Biochemist: The target is a BamE domain-containing protein (outer membrane protein assembly factor) from Verrucomicrobiota: MMKAGRLQCVWLALGALLFSCTGERLTPANVDQVTEGMSKKQVESILGPPTSVETKDFMLLKRTTYVYRQSNGTVTVLFKDDKVAAKSSTLPPK

The starting binder is an antibody Fv: VH: QVQLQESGPGLVKPSETLSLTCTVSGGSINDQSLAWTWIRQSPGKGLEWIGHIRASGKTYYNPSLKSRLTISIDTSKTQFSLKLSSVTAADTAIYYCVRIDPRENIDIWGQGTMVTVSS VL: DIQMTQSPSSLSASVGDRVTITCQASQDILLELNWYQQKPGKAPKLLIYDAVSLQTGVPSRFSGSGSGTDFTFTISSLQPEDIATYFCQHLARSSSAFGGGTKVEIK

Co-folded model of the target and the binder:
């Protein structure tokens, strides 16, 4: 049972986690696993679904950015051609 | 090796139109992913992005200049140009043309040309 | 319209010192920020793109960090050849703007 003020997770009693919460997978260790060249699917398997997805069109052409927002920080992952190109995190270390 | 060279009058009278051309050599300007850019630099305002054009003809302008600004591209001449109307002394600057490749993260800058607005 | 506030406007440091320059955007620009170096009489040179990514051929003592509205550029150990003016540039939305610049000098 999740306490108030946390992201909720749903567990099914089949001996495995069938659902996951974005906040539970957004850890400094998991952010460190995200490396240049990864696909969107790979990033989602490590970090979970993003809080928001931004697409921008300007001199840098269309780009996709995943934003993961938590109370203790934000993780931003930039994709070019469906591959991780950059990331930034304000999550507390460790 | 792609090179960019600015050309145009170095002296323009107030209220007239500043007109510059950038000639691109060593490559074409047909690549739709490139931004053909004008940037200027003055002691009063530092570096200022003016705007850019893509090979399609789509333009993006600095909002502070948009009402006086036209950027054009001529792919057959491998050139792109800048027209800034109704100039004042505040438009005195070094003008650079710049090829920006956002996918490869490469800038190619011209050497710059000084334009003075003076009566 | 997105404004860039860069600080400090100038600084003086010794060889080997850590130098930090900041830019603040008036709106969220995600990672759409570059850092440039300009030496006297020359065109600016791109050092950092996408806020955090080091351009090819740029020494590893240069780095960028941040996202959203607050960005930092760091020279981990200042060298004599790093005397220059440094600028941030946003590329968000349908426009671009530069910060006011930071002139870096050696004591």
């Amino acid at each position: 049972m999740m306490k108030a003020g946390r992201l909720q997770c749903v567990w099914l009693a089949l001996g495995a986690l069938l659902f996951s919460c974005t906040g539970e997978r957004l850890t400094p260790a998991n952010v460190d696993q995200v490396t240049e060249g990864m696909s969107k699917k790979q990033v989602e398997s490590i970090l979970g679904p993003p809080t928001s997805v931004e697409t921008k069109d300007f001199m840098l052409l269309k780009r996709t950015t995943y934003v993961y927002r938590q109370s203790n920080g934000t993780v931003t992952v930039l994709f070019k051609d469906d591959k991780v190109a950059a990331k930034s995190s304000t999550l507390p270390p460790k | 090796q792609v090179q960019l060279q600015e050309s145009g009058p170095g002296l323009v009278k107030p209220s007239e139109t500043l007109s510059l051309t950038c000639t691109v050599s060593g490559g074409s300007i047909n690549d739709q992913s490139l931004a053909w850019t004008w940037i200027r630099q003055s002691p009063g305002k530092g570096l200022e992005w003016i705007g850019h054009i893509r090979a399609s003809g789509k333009t993006y302008y600095n909002p502070s200049l948009k009402s006086r600004l036209t950027i054009s591209i001529d792919t057959s001449k491998t050139q792109f140009s800048l027209k800034l109307s109704s100039v004042t002394a505040a438009d005195t600057a070094i003008y650079y043309c710049v090829r920006i490749d956002p996918r490869e993260n490469i800038d190619i800058w011209g050497q710059g040309t000084m334009v003075t607005v003076s009566s | 319209d997105i404004q860039m506030t860069q600080s400090p406007s100038s600084l003086s440091a010794s060889v080997g010192d850590r130098v930090t320059i900041t830019c603040q955007a008036s709106q969220d620009i995600l990672l759409e920020l570059n850092w440039y170096q300009q030496k006297p009489g020359k065109a600016p040179k791109l050092l950092i793109y996408d806020a955090v990514s080091l351009q090819t051929g740029v020494p590893s003592r240069f780095s960028g960090s941040g996202s959203g509205t607050d960005f930092t550029f760091t020279i981990s150990s200042l060298q004599p050849e790093d005397i220059a003016t440094y600028f941030c540039q946003h590329l968000a939305r349908s426009s671009s703007a530069f910060g006011g610049g930071t002139k870096v000098e050696i004591k």

What does the site look like?

Structural biologist: Its strands mix small and hydrophobic residues (T65, V67, T76, L78, A86) with basic ones (K56, R63, R69, K80), alongside a hydrophobic stretch from F58 to L61. Target residues have no prefix, H: and L: mark the binder's heavy and light chains, and numbering is sequential along each chain. All structures and binding outcomes here are a model's predictions, not assay measurements.

Biochemist: What does L:L30->I do in CDR-L1?

Structural biologist: It is predicted to weaken binding greatly. Both isomers rest against E54 and T65, so the contacts don't explain why. The parent sequence, meaning the best design so far, stays unchanged.

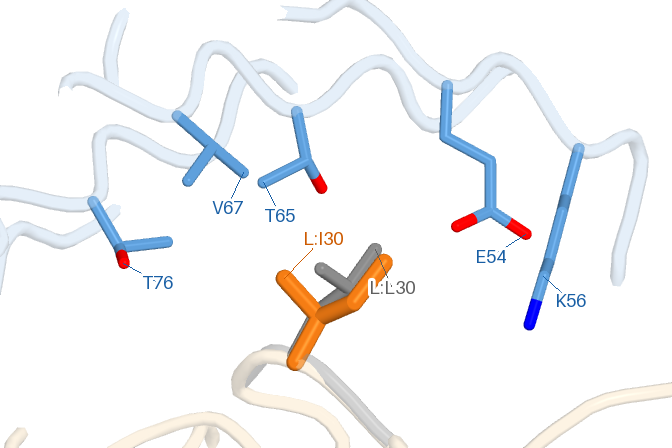
L:L30->I, with the old side chain gray, the new one orange, and target residues including E54 and T65 blue. Throughout, dashed lines are the polar contacts of just the one model drawn; the discussion ignores those that don't recur across predictions.

Biochemist: And next door, L:L31->E?

Structural biologist: That is expected to hurt badly and is dropped. Leucine lies against T76 and A86, whereas the mutant cannot be placed reliably. A charge probably suits this patch poorly.

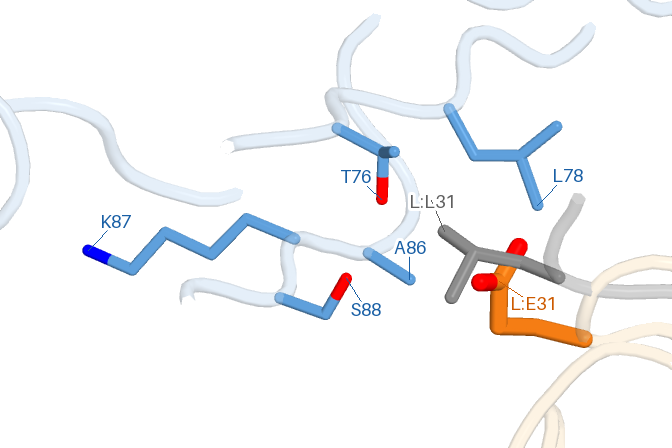
L:L31->E near T76, L78 and A86.

Biochemist: What about L:D50->L in CDR-L2 with L:L91->M in CDR-L3?

Structural biologist: Predicted binding is about the same, so the parent sequence stays. L:L50 gives up salt bridges to R63 and K80, keeps L78, and adds A85 and A86. L:M91 reaches M59 as well as F58, and the CDR-H3 backbone gains hydrogen bonds to R63 and K80. Gains may offset losses.

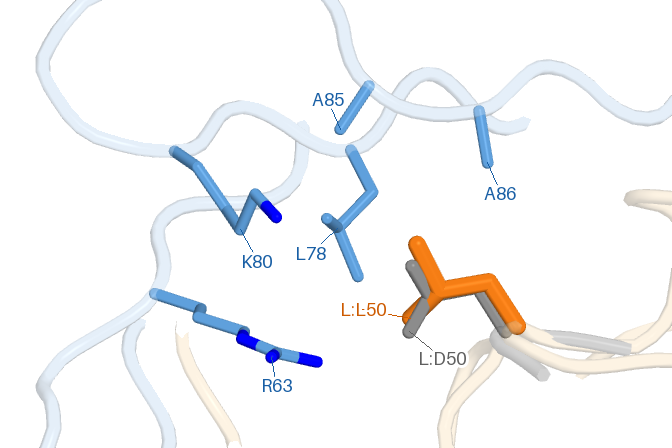
L:D50->L among R63, L78, K80, A85 and A86.

Biochemist: How about H:H52->L in CDR-H2, with L:L31->G and L:S95->R in CDR-L1 and CDR-L3?

Structural biologist: Together they are predicted to weaken binding sharply, and none is kept. Originally H:H52 contacts M59 and L:S95 grazes F58; the mutant's placement is uncertain. Glycine removes the side chain covering T76 and A86, though its share of the loss is unknown.

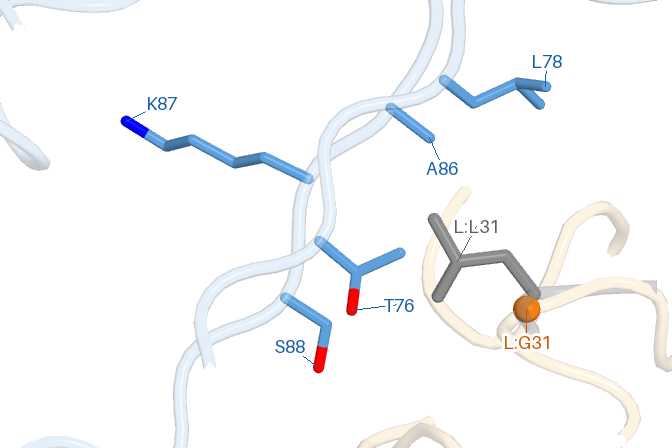
L:L31->G overlaid on the earlier pose, near T76 and A86.

Biochemist: What happens with H:R103->Y in CDR-H3?

Structural biologist: It is expected to help, and this becomes the parent sequence. Arginine contacts L61 and pairs with D81. Tyrosine keeps L61, lies against K80 and makes a backbone hydrogen bond to R63. Its ring may suit lysine's hydrocarbon stem, but the pose also shifts, bringing L:R93 onto F58 and breaking H:N105's hydrogen bond to K80.

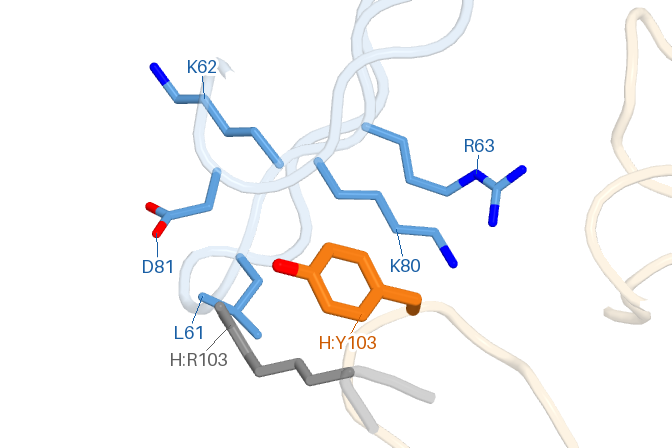
H:R103->Y in the new pose, near L61, R63, K80 and D81.

Biochemist: And H:Y103->L with L:V52->S in CDR-L2?

Structural biologist: The pair is expected to hurt greatly and is discarded. H:L103 only brushes the target, losing tyrosine's contacts, and L:S52 loses valine's packing against A86. Either loss could matter.

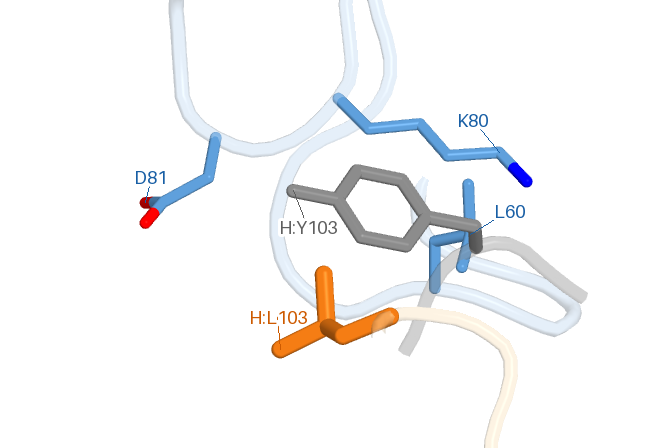
H:Y103->L in the new pose, near L60, K80 and D81.

Biochemist: What about H:P102->G, H:Y103->T and L:D50->G?

Structural biologist: They are predicted to weaken binding markedly, so the parent sequence stands. Both CDR-H3 positions now merely skim L61, and L:D50's salt bridges vanish. The glycines may also loosen their loops.

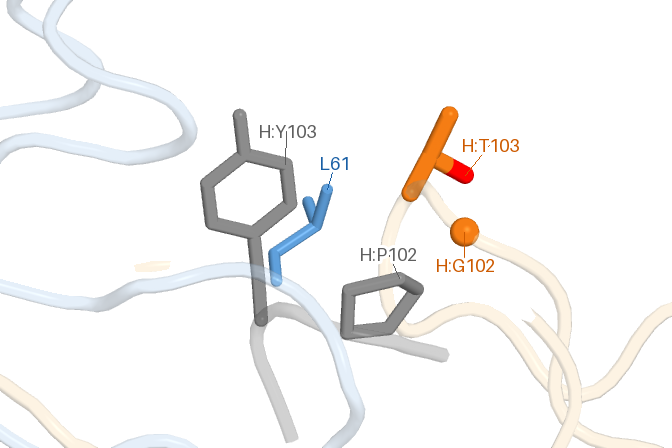
H:Y103->T and H:P102->G in the new pose, beside L61.

Biochemist: And H:Q32->E in CDR-H1, with H:Y103->N and L:D50->Q?

Structural biologist: This combination is expected to hurt severely and is not kept. H:E32 gains contact with L60, and both new amides hydrogen-bond to K80. That apparently cannot replace the ring's packing and aspartate's salt bridges.

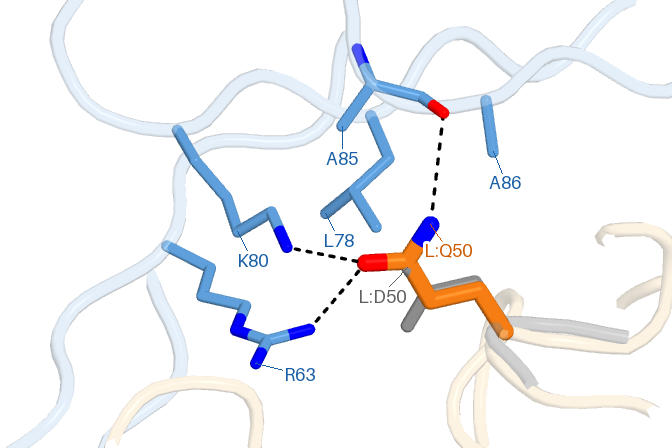
L:D50->Q near R63, L78, K80 and A85.

Biochemist: What does H:Y103->A do alone?

Structural biologist: It is predicted to weaken binding, so tyrosine stays. Alanine scarcely reaches L61 and loses K80 and R63, suggesting that the larger side chain contributes in this parent sequence.

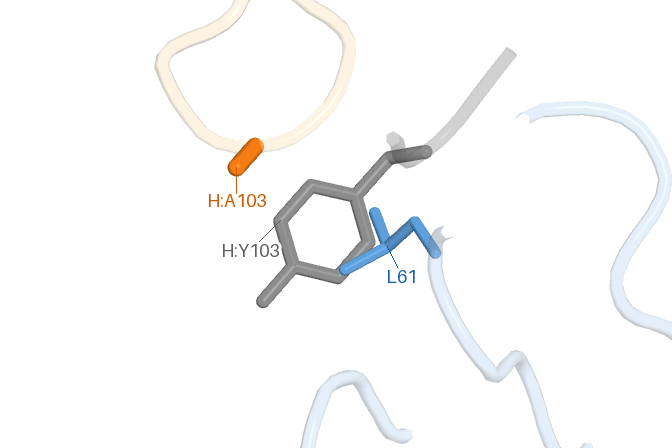
H:Y103->A in the new pose, beside L61.

Biochemist: How does L:L31->Y fare?

Structural biologist: It is expected to hurt a great deal, and leucine remains. No reliable pose emerges. The ring may be too bulky for leucine's place against T76 and A86.

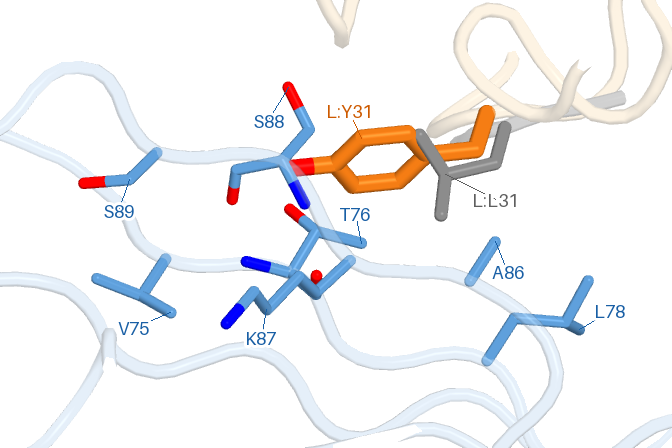
L:L31->Y overlaid on the earlier pose, near T76, A86 and S88.

Biochemist: What about H:R54->F in CDR-H2, H:Y103->S, and L:A92->D in CDR-L3?

Structural biologist: They are predicted to strengthen binding, and all enter the parent sequence. Where arginine grazes L60, H:F54 settles against M59, a good hydrophobic match. H:S103 keeps only L61, while H:N105 regains K80. L:D92 edges toward K56 and F58, where alanine has no steady contact. These gains may outweigh losing tyrosine, but no mutation can be credited alone.

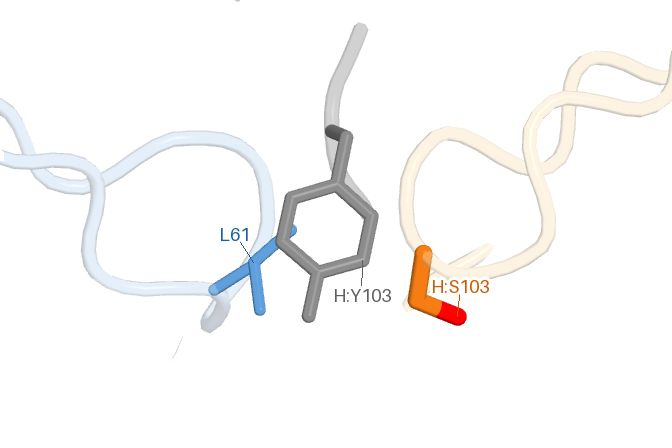
H:Y103->S in the new pose, beside L61.

Biochemist: And L:L30->Y with L:S94->D in CDR-L3?

Structural biologist: The pair is expected to help and carries forward. L:Y30 keeps E54 and T65 and extends to V67. Neither L:S94 nor L:D94 makes steady contact, but L:D92 now forms a salt bridge with K56. Broader packing and charge attraction are both plausible contributors.

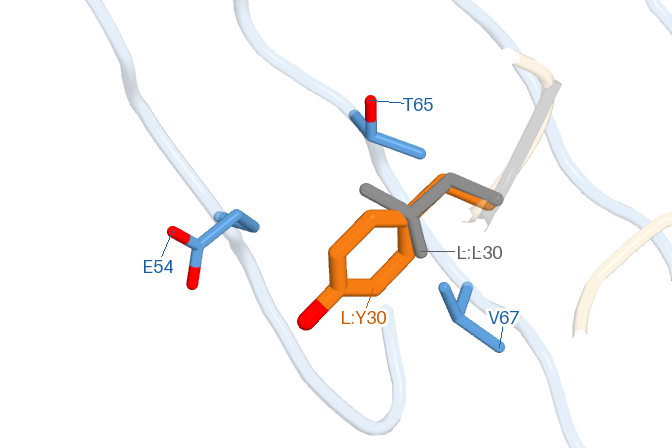
L:L30->Y beside E54, T65 and V67.

Biochemist: What does L:L91->S do?

Structural biologist: It is predicted to weaken binding and is set aside. Leucine rests against F58, whereas serine only brushes R63. A small polar group probably leaves the ring less covered.

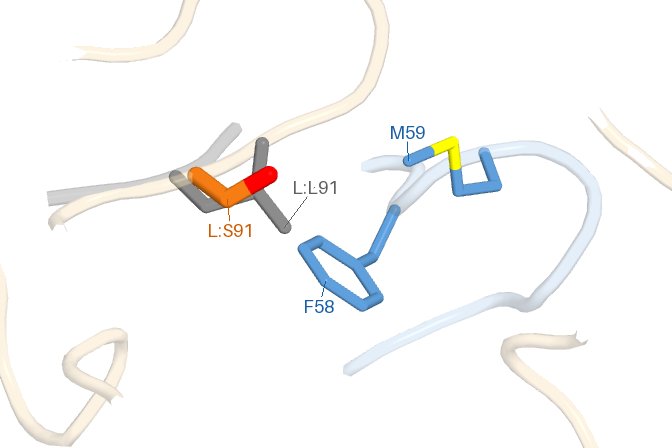
L:L91->S near F58 and M59.

Biochemist: And H:S33->A in CDR-H1?

Structural biologist: It is expected to make little difference, so serine stays. Both residues contact L60, suggesting that the hydroxyl matters little.

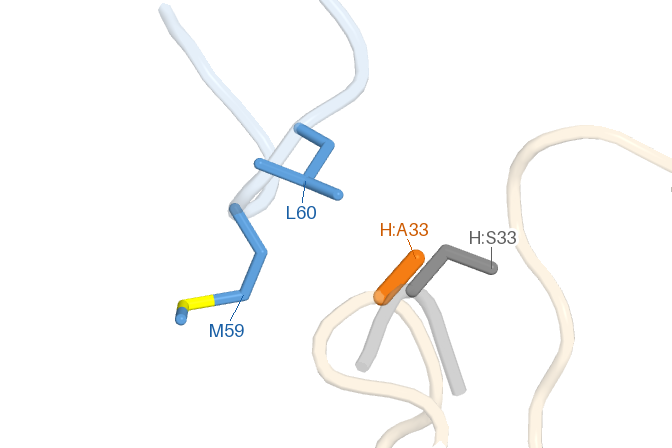
H:S33->A near M59 and L60.

Biochemist: What about L:D50->A alone?

Structural biologist: It is predicted to weaken binding greatly, so aspartate is retained. Alanine loses the salt bridges to R63 and K80 and hardly reaches L78, while L:L91 slips off F58. Unlike leucine earlier, it offers little packing that might compensate.

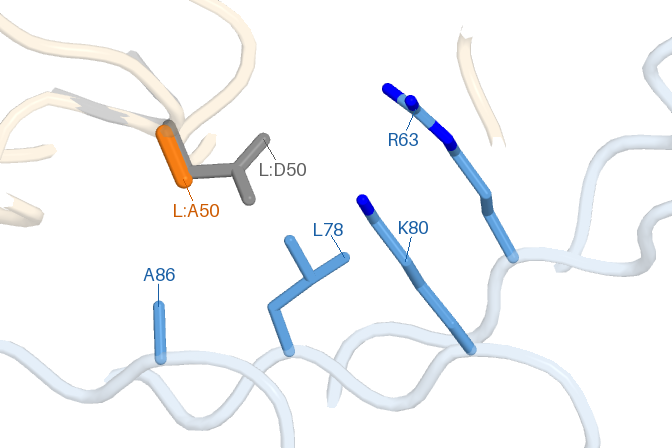
L:D50->A among R63, L78, K80 and A86.

Biochemist: How does L:R93->E fare in CDR-L3?

Structural biologist: It is expected to help and is adopted. Glutamate keeps arginine's contact with F58, adds packing against M59 and hydrogen-bonds to that residue's backbone, although H:S33 loses L60. Reversing the charge may also suit this basic site.

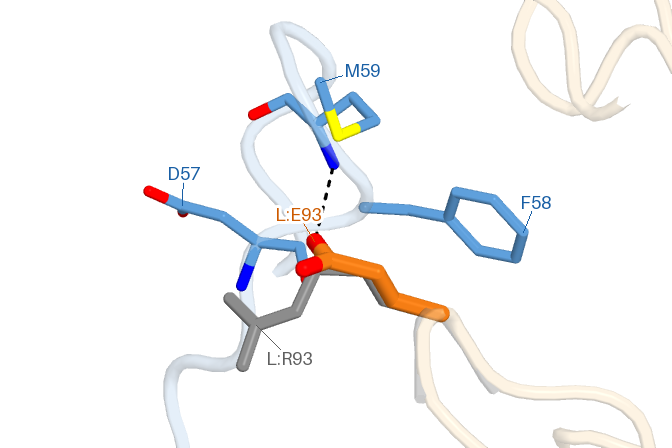
L:R93->E near D57, F58 and M59.

Biochemist: Which design is best overall?

Structural biologist: The one carrying H:R54->F, H:R103->S, L:L30->Y, L:A92->D, L:R93->E and L:S94->D, predicted to bind far more strongly than the start: VH: QVQLQESGPGLVKPSETLSLTCTVSGGSINDQSLAWTWIRQSPGKGLEWIGHIFASGKTYYNPSLKSRLTISIDTSKTQFSLKLSSVTAADTAIYYCVRIDPSENIDIWGQGTMVTVSS VL: DIQMTQSPSSLSASVGDRVTITCQASQDIYLELNWYQQKPGKAPKLLIYDAVSLQTGVPSRFSGSGSGTDFTFTISSLQPEDIATYFCQHLDEDSSAFGGGTKVEIK

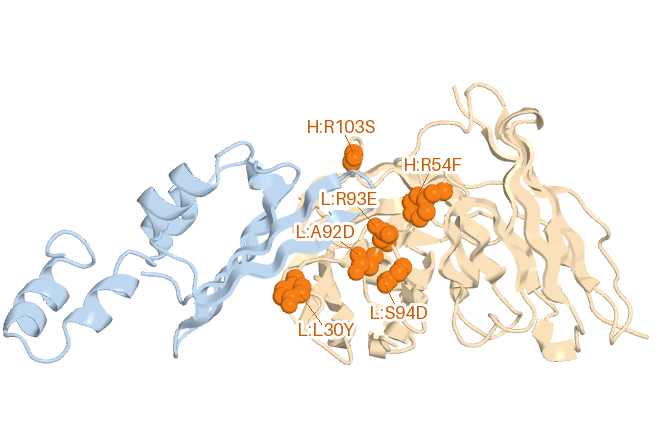
The final complex, with the target pale blue, the binder pale orange and changed side chains as orange spheres.

Biochemist: So what does this target want from a binder?

Structural biologist: The predictions favor hydrophobic packing combined with acidic partners, mostly from the light chain. On the strands, L:L31 covers T76 and A86, while aromatic L:Y30 spans E54, T65 and V67. Nonpolar H:F54, H:P102 and L:L91 gather around F58, and L:E93 hydrogen-bonds to the M59 backbone. Carboxylates meet the basic residues: L:D28 pairs with R69, L:D50 with K80, and L:E32 and L:D92 with K56 and R63. Several of these roles rest on modelled contacts or combined mutations only.

The predictions disfavor isoleucine at L:30, glutamate or tyrosine at L:31, serine at L:91, and removing L:D50's charge without compensating contacts. At H:103, tyrosine is preferred to arginine or alanine, yet serine serves alongside H:F54 and L:D92, so avoid shrinking that side chain unless the interface gains elsewhere.